# Side-chain replacements in an antibody Fv against a DUF2007 protein

The target is a DUF2007 domain-containing protein from Novispirillum itersonii.

Target sequence (residues unprefixed): MIEILRTNDVVLLSALEVELTVNHIDTVILDGCSSAAFGGIGMVARRLMVPADQEQEARRVYSDFMKVHG

Starting Fv (heavy chain H: and light chain L:, each numbered sequentially): VH: QVQLVQSGPEVKKPGASVKVSCKASGYTFTYDLISWVRQAPGQGLEWLGWILVSDGYTNYAQKFQGRVTMTTDTSTSTASMELRSLRSDDTAVYYCARRNLRGPKDEPPKPGFALDPWGQGTLVTVSS VL: DIQMTQSPVSLSASVGDRVTITCRASQSILKNLNWYQQKPGRAPKLLIYYASNLHTGGPSRFSGRGSETEFSLTISSLQPEDFATYYCQQTLIYPFTFGQGTKLEIK

In silico complex, binder last:
């Protein structure tokens, strides 16, 4: 699994999870691993992860998605 | 056919630990999210957390942070959940359940993180 | 944590009835809501995912609707095998909380 997006925008993450999934790209959203990296501030960054063998197509879908929704 | 088979019932005393195992069959155990959910007798469902099998990343519910450890063993296709410092209110049926990141080619993709299938459940009884 | 509140807590209905169960989230979860059916002594089974999609092999008499904070599960014509407890679950924000359940009994 590799990270393609890290954000606190849960609406964006949910929408992108749907878009990647309908394009047959596996996704998972991780949290809890970033609190120390951000100096203990209460916001926890979330990481959208995809399998490494789907990275190129995932980044293409992400780029096209952001042109329409960004 | 994808199946999750769990270890047998456990009886523990307060202060002890318990480890429940969940063995996957019918597919390659690599890109799964395995969740653990419990149900106290006559009560509803409570999510404990999940583990990403491929990388070992975990997300635990805050309530169980510090008491729960989730692990996987890909050589045996087994996920395990350990709950430490047991109390009587930890008495419950503990379920493992899958969110499979790779589905069959002929099924439509399913957005979200719904759980299917579920293991049969493991009763853990904590009593003095 | 997002609180999920189901209504009613229990109900009795007859075979052939139209039944609706509701689920309310304490904040918007978009469409990140699943429904599970659990029969006594059995593990839950996925029924509806992403608010409105019937899980593969599920009976067509089950339908889900809603978004944001208000969701419902409808059984168009109740069958004897639909006696169960139904749970909603949100999957937008950890921890992935469940509603308290709705027990459906056949009169």
């Amino acid at each position: 699994m590799i990270e393609i997006l890290r954000t606190n925008d849960v609406v964006l993450l949910s929408a992108l999870e749907v878009e990647l999934t309908v394009n047959h790209i596996d996704t998972v959203i991780l949290d809890g691993c970033s609190s120390a990296a951000f100096g203990g501030i209460g916001m926890v960054a979330r990481r959208l992860m995809v399998p490494a063998d789907q990275e190129q197509e995932a980044r293409r879908v992400y780029s096209d998605f952001m042109k329409v929704h960004g | 056919q994808v199946q999750l088979v769990q270890s047998g019932p456990e009886v523990k005393k307060p202060g002890a630990s318990v480890k429940v195992s969940c063995k996957a069959s019918g597919y390659t155990f690599t890109y799964d999210l395995i969740s653990w959910v419990r149900q106290a007798p006559g009560q509803g469902l409570e999510w404990l957390g999940w583990i990403l099998v491929s990388d070992g990343y975990t997300n635990y519910a805050q309530k169980f942070q510090g008491r729960v450890t989730m692990t996987t063993d890909t050589s045996t296709s087994t996920a395990s959940m350990e709950l430490r410092s047991l109390r009587s209110d930890d008495t419950a049926v503990y379920y493992c359940a899958r969110r499979n990141l790779r589905g069959p080619k002929d099924e439509p993709p399913k957005p979200g993180f719904a759980l299917d299938p579920w293991g049969q459940g493991t009763l853990v009884t904590v009593s003095s | 944590d997002i609180q999920m509140t189901q209504s009613p807590v229990s109900l009795s209905a007859s075979v052939g009835d139209r039944v609706t169960i509701t689920c309310r989230a304490s904040q918007s979860i978009l469409k990140n809501l699943n429904w599970y059916q659990q029969k006594p002594g059995r593990a839950p089974k996925l029924l509806i995912y992403y608010a409105s999609n019937l899980h593969t092999g599920g009976p067509s008499r089950f339908s889900g609707r809603g978004s944001e904070t208000e969701f419902s599960l409808t059984i168009s014509s109740l069958q004897p095998e639909d006696f169960a407890t139904y749970y909603c679950q949100q999957t937008l924000i950890y921890p992935f909380t469940f509603g308290q359940g709705t027990k459906l009994e056949i009169k």

All structures and binding effects here are predictions from computer-generated interfaces, not measurements.

## The heavy-chain loops and CDR-L3

Versus the starting design, the H:L33I variant is predicted to be the weaker binder. Both leucine and isoleucine at this CDR-H1 position rest against Val28 on a target strand, but H:Phe113 loses its contact with Ile29. The β-branched isoleucine may fit less well among the neighbouring loops.

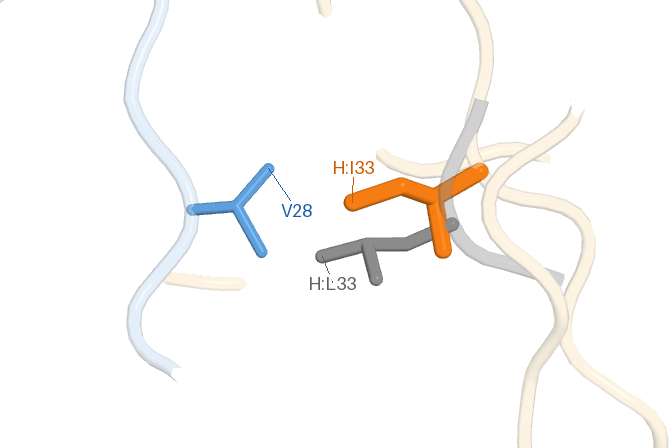
H:L33I beside Val28, with the old side chain in gray, the new one in orange and target residues in blue. Here and below, any dashes link polar atoms that lie close in one sampled model; the text follows the consensus of the predictions, so the two can differ.

For the variant combining H:R102W and L:L92M, the predicted result is a large loss of binding relative to the starting design. Originally, H:Arg102 in CDR-H3 forms a salt bridge with Asp26, and L:Leu92 in CDR-L3 lies against Val10. The variant cannot be placed reliably on the target. Losing the charge pair is a plausible cause, although the replacements are not separated.

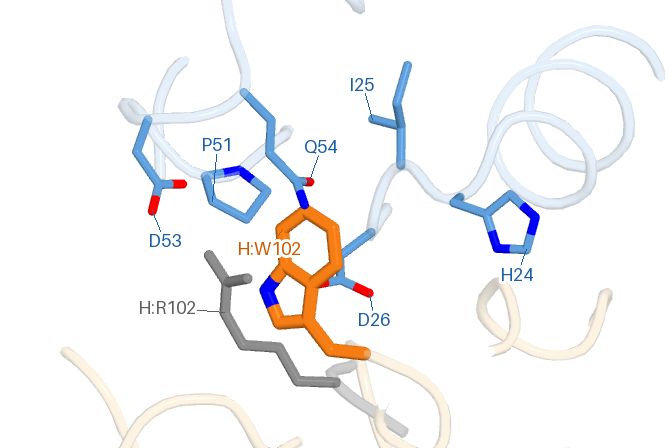
H:R102W laid onto the earlier pose, near His24, Asp26, Pro51 and Asp53.

The H:S54L change severely hurts predicted binding compared with the starting design. The CDR-H2 serine only grazes Met1, yet with leucine no dependable binding mode emerges. So marginal a contact does not explain the loss; the loop may need a small or polar residue here.

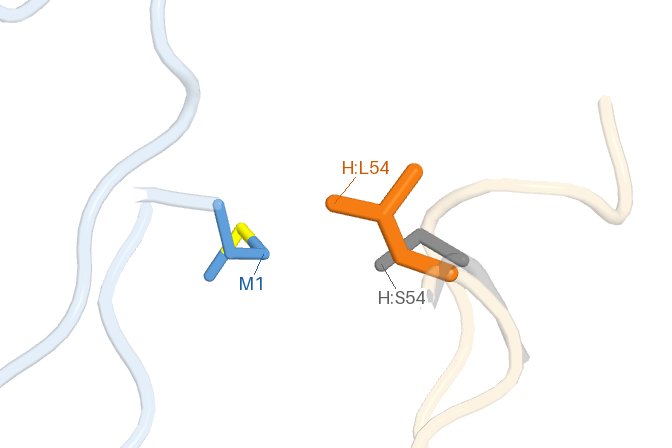
H:S54L laid onto the earlier pose, near Met1.

The starting design is next changed by H:P111Y and H:G112N, and a large impairment of modelled binding follows. In CDR-H3, H:Pro111 sits against Val18 and Thr21 of the target helix, while the H:Gly112 backbone hydrogen-bonds to Glu17. The variant's placement is uncertain, perhaps because larger side chains cannot follow this close approach to the helix.

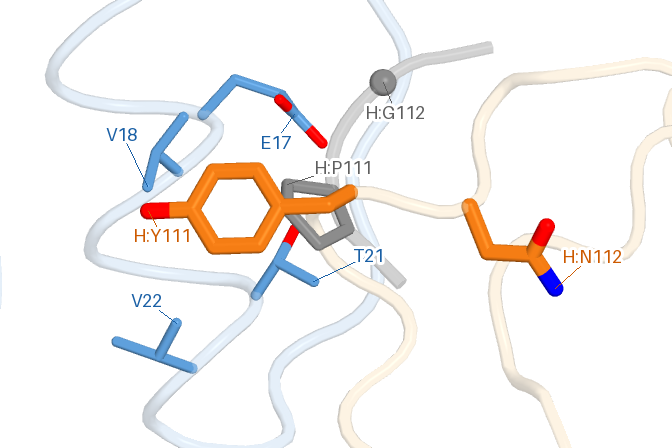
H:P111Y and H:G112N laid onto the earlier pose, beside Glu17, Val18, Thr21 and Val22.

The variant carrying H:D55E, H:G103R and L:L92I is assessed next, and its predicted binding is stronger than that of the starting design. In CDR-H2, H:Glu55 keeps the aspartate's contact with Met1 and adds a hydrogen bond to its backbone, plausibly through longer reach. H:Arg103 brushes Thr21 and Asp26, where glycine has no lasting contact, and L:Ile92 only skims Val10 and Ser14. Elsewhere, H:Arg99 gains a hydrogen bond to Thr27, H:Asn59 meets Cys33 and H:Arg102 meets Pro51, while H:Phe113 leaves Ile29. No replacement can be credited alone, and all three are carried forward.

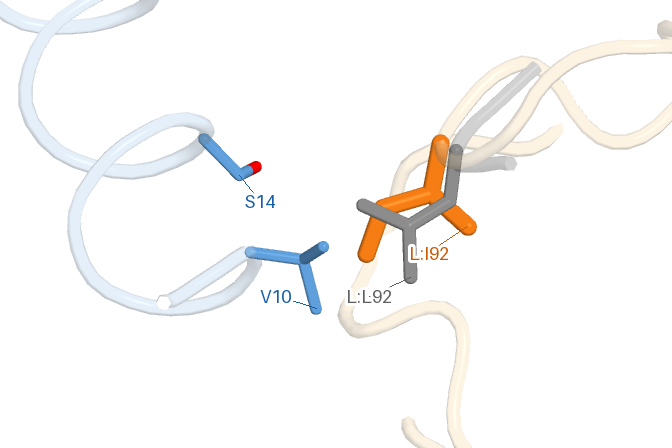
L:L92I beside Val10 and Ser14.

## Around Glu17, Asp26 and Asp31

Versus the best design so far, the variant with H:N59L and H:P111K is expected to bind more weakly. H:Asn59 in CDR-H2 hydrogen-bonds to Asp31 and Ser34, whereas the nonpolar leucine merely leans on Asp31. H:Lys111 retains the proline's contact with Val18 but not Thr21. The H:Arg99 bond to Thr27 also disappears, and a new salt bridge from H:Arg103 to Asp26 apparently fails to compensate.

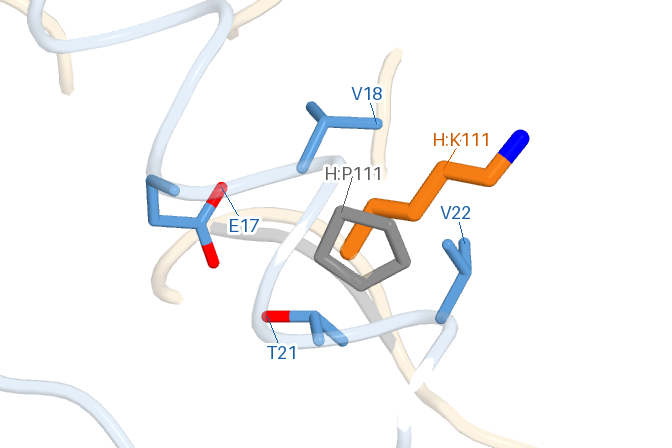
H:P111K beside Glu17, Val18, Thr21 and Val22.

For H:G56T, H:R99L and H:R103Y together, the computed result is a loss of binding relative to the best design so far. Leucine cannot reproduce the H:Arg99 salt bridge to Glu17 or its hydrogen bonds to Thr27, and H:Thr56 lacks the glycine's faint contact with Ser35. The Fv docks differently, with H:Tyr103 against Val68 and His69. This suggests, without isolating it, that H:Arg99 helps set the orientation.

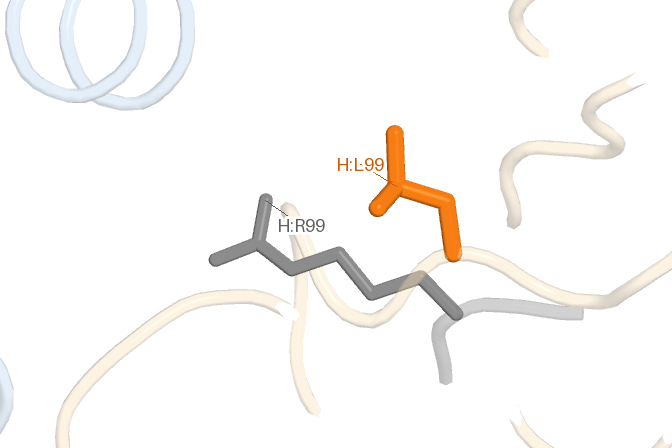
H:R99L, with the earlier binder laid onto the new pose.

The combination of H:R102S, H:P111G and L:L30I greatly hurts predicted binding. In the best design so far, H:Arg102 pairs with Asp26 and Asp53, H:Pro111 covers Val18 and Thr21, and L:Leu30 in CDR-L1 touches Val11. The variant has no well-defined position on the target. Lost charge pairing and a more flexible CDR-H3 may both contribute.

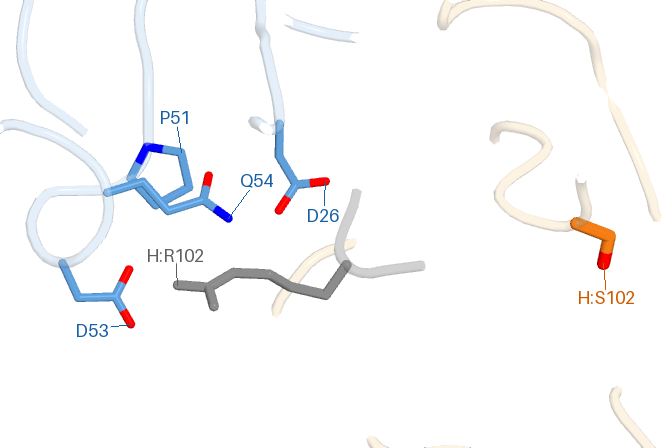
H:R102S laid onto the earlier pose, near Asp26, Pro51, Asp53 and Gln54.

The best design so far is changed by H:F113H, and predicted binding is enhanced. In that design, the CDR-H3 phenylalanine has no persistent target contact. Histidine lies against Glu17 and hydrogen-bonds to it, so a polar ring appears to suit this carboxylate better. The H:Gly112 backbone gives up its bond to Glu17, while the H:Arg102 backbone gains one to Asp26. The replacement is kept.

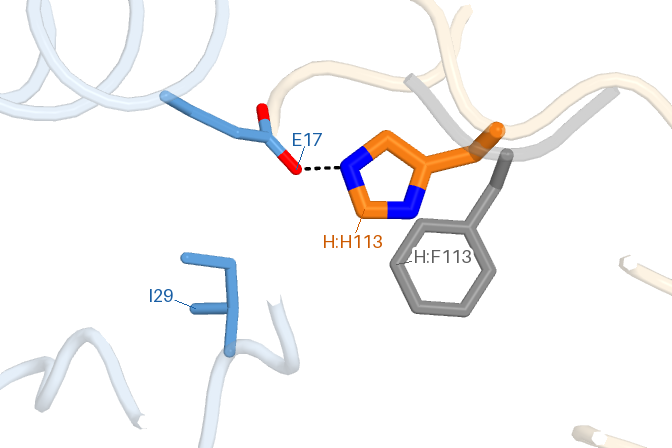
H:F113H beside Glu17 and Ile29.

## The light-chain loops and the target strand

The L:K31R variant is assessed next, and its predicted binding is about on par with that of the best design so far. Neither residue at this CDR-L1 position steadily engages the target, and the charge is conserved. H:Leu52 gains contact with Val28 without evident benefit, and the lysine stays.

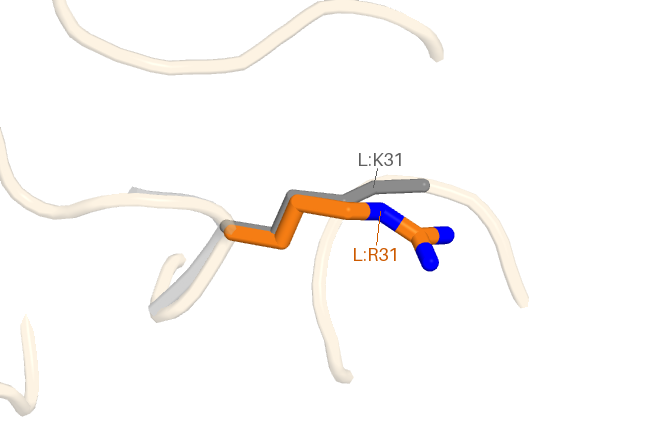
Close-up of L:K31R.

Versus the best design so far, the variant with H:R103L, L:L30F and L:Y94M is predicted to be much the weaker binder. L:Tyr94 in CDR-L3 hydrogen-bonds to the Ile29 backbone and lies against Ile29 and Asp31; methionine, lacking the hydroxyl, keeps only the Asp31 contact. L:Phe30 leaves Val11 and just reaches Ser14. The H:Leu103 backbone bonds to Asp26, which the arginine only brushes, but H:Asn59 loses its bond to Asp31.

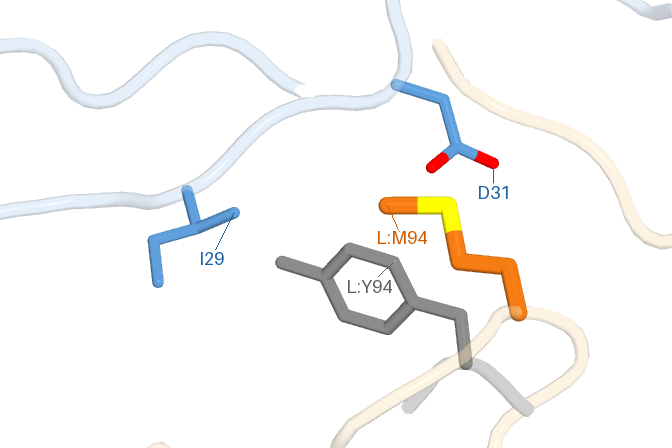
L:Y94M beside Ile29 and Asp31.

For H:T58S, H:L101F and L:Y94F together, the modelled result is a loss of binding relative to the best design so far. H:Phe101 extends the leucine's Asp26 contact to Met1, Thr27, Val28 and Pro51. However, H:Ser58 in CDR-H2 loses the threonine's hydrogen bonds to Ser35, and L:Phe94 cannot bond to the Ile29 backbone as tyrosine does. Bonds from H:Glu55 to Met1 and H:Arg99 to Thr27 also vanish. Broader packing seemingly does not repay these polar losses.

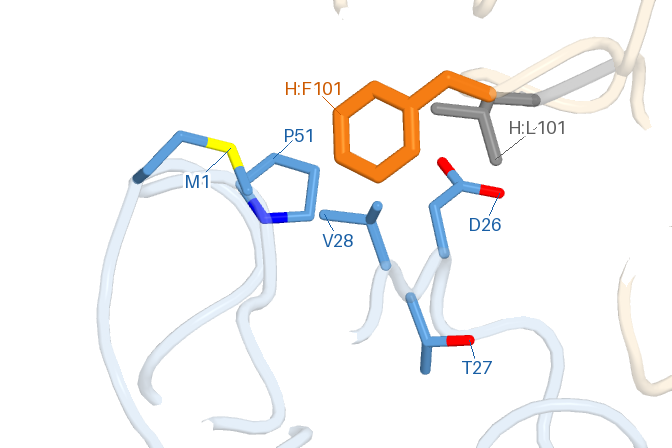
H:L101F among Met1, Asp26, Thr27, Val28 and Pro51.

## CDR-H3 and its base

Pairing H:R102S with the reversion H:H113F hurts predicted binding relative to the best design so far. The short, neutral serine gives up the salt bridges to Asp26 and Asp53 and only grazes His24, while phenylalanine forfeits the histidine's bond to Glu17. H:Arg103 pairs with Asp26 instead, apparently an insufficient substitute.

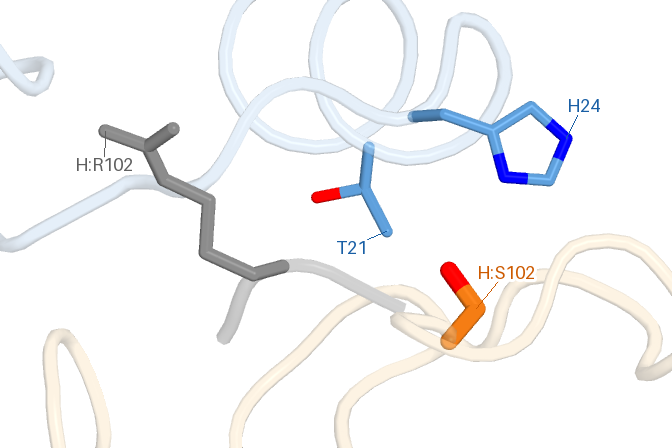
H:R102S near Thr21 and His24, with the earlier binder laid onto the new pose.

The best design so far is changed by H:R102S, H:P104G and H:K110A, and computed binding is impaired. The H:Arg102 salt bridges are again lost, this time with H:His113 retained. H:Gly104 gains a faint contact with His24, and H:Ala110, like the lysine, scarcely meets Thr21. Removing the arginine is the likeliest cause, although altered loop flexibility may contribute.

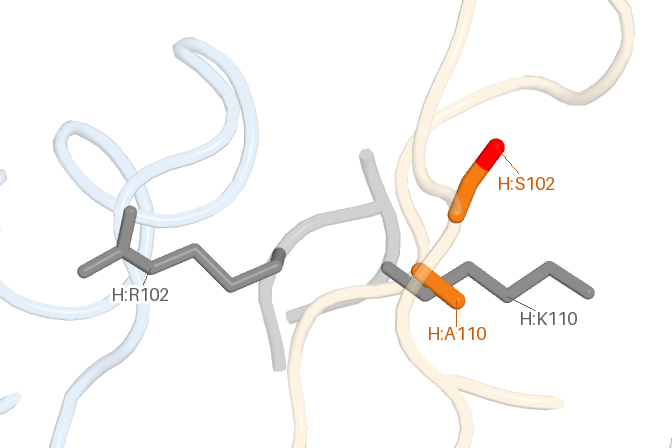
H:R102S and H:K110A, with the earlier binder laid onto the new pose.

The variant with H:N100K and H:A114P is assessed, and its predicted binding is stronger than that of the best design so far. Neither position steadily contacts the target before or after, and H:His113 loses its packing against Glu17 while keeping the hydrogen bond. The contacts do not explain the gain. Proline might stiffen the base of CDR-H3, and lysine might complement the acidic target surface. Both are kept.

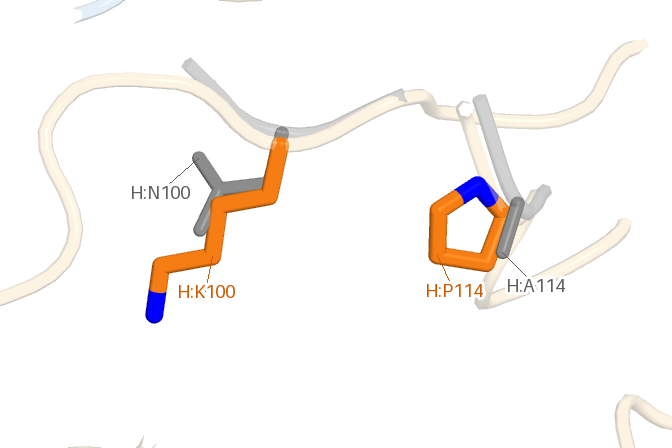
Close-up of H:N100K and H:A114P.

## The interface as a whole

The best design overall carries H:D55E, H:N100K, H:G103R, H:F113H, H:A114P and L:L92I. It is predicted to bind far better than the starting design, and its interface is modelled with confidence.

Final sequence: VH: QVQLVQSGPEVKKPGASVKVSCKASGYTFTYDLISWVRQAPGQGLEWLGWILVSEGYTNYAQKFQGRVTMTTDTSTSTASMELRSLRSDDTAVYYCARRKLRRPKDEPPKPGHPLDPWGQGTLVTVSS VL: DIQMTQSPVSLSASVGDRVTITCRASQSILKNLNWYQQKPGRAPKLLIYYASNLHTGGPSRFSGRGSETEFSLTISSLQPEDFATYYCQQTIIYPFTFGQGTKLEIK

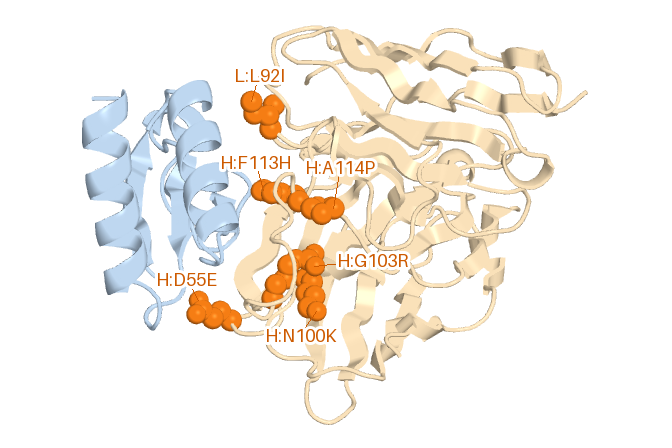
The final complex, with the target in pale blue, the binder in pale orange and side chains that differ from the start as orange spheres.

The predictions favor a CDR-H3 that meets the target's acidic residues with basic or hydrogen-bonding side chains: H:Arg99 for Glu17 and Thr27, H:Arg102 for Asp26 and Asp53, and H:His113 for Glu17. Only the histidine's benefit is isolated by a single replacement. They also favor polar partners along the target's loops and strand: H:Glu55 for the Met1 backbone, H:Thr58 for Ser35, H:Asn59 for Asp31 and Ser34, and L:Tyr94 for the Ile29 backbone.

Nonpolar and aromatic side chains complete the modelled interface. H:Trp50, H:Leu52 and H:Tyr57 cover the patch formed by Met1, Val28 and Leu30. H:Pro109, H:Pro111, L:Leu30, L:Tyr50, L:Ile92 and L:Ile93 line the helix from Val10 to Val22. Away from direct contact, H:Lys100 and H:Pro114 are favored as a pair.

The predictions disfavor isoleucine in place of H:Leu33 and leucine in place of H:Ser54. Every variant that replaces H:Arg102, H:Pro111 or L:Tyr94 also fares worse, although each carries other replacements. Overall, they favor preserving salt bridges and hydrogen bonds over trading them for more hydrophobic surface.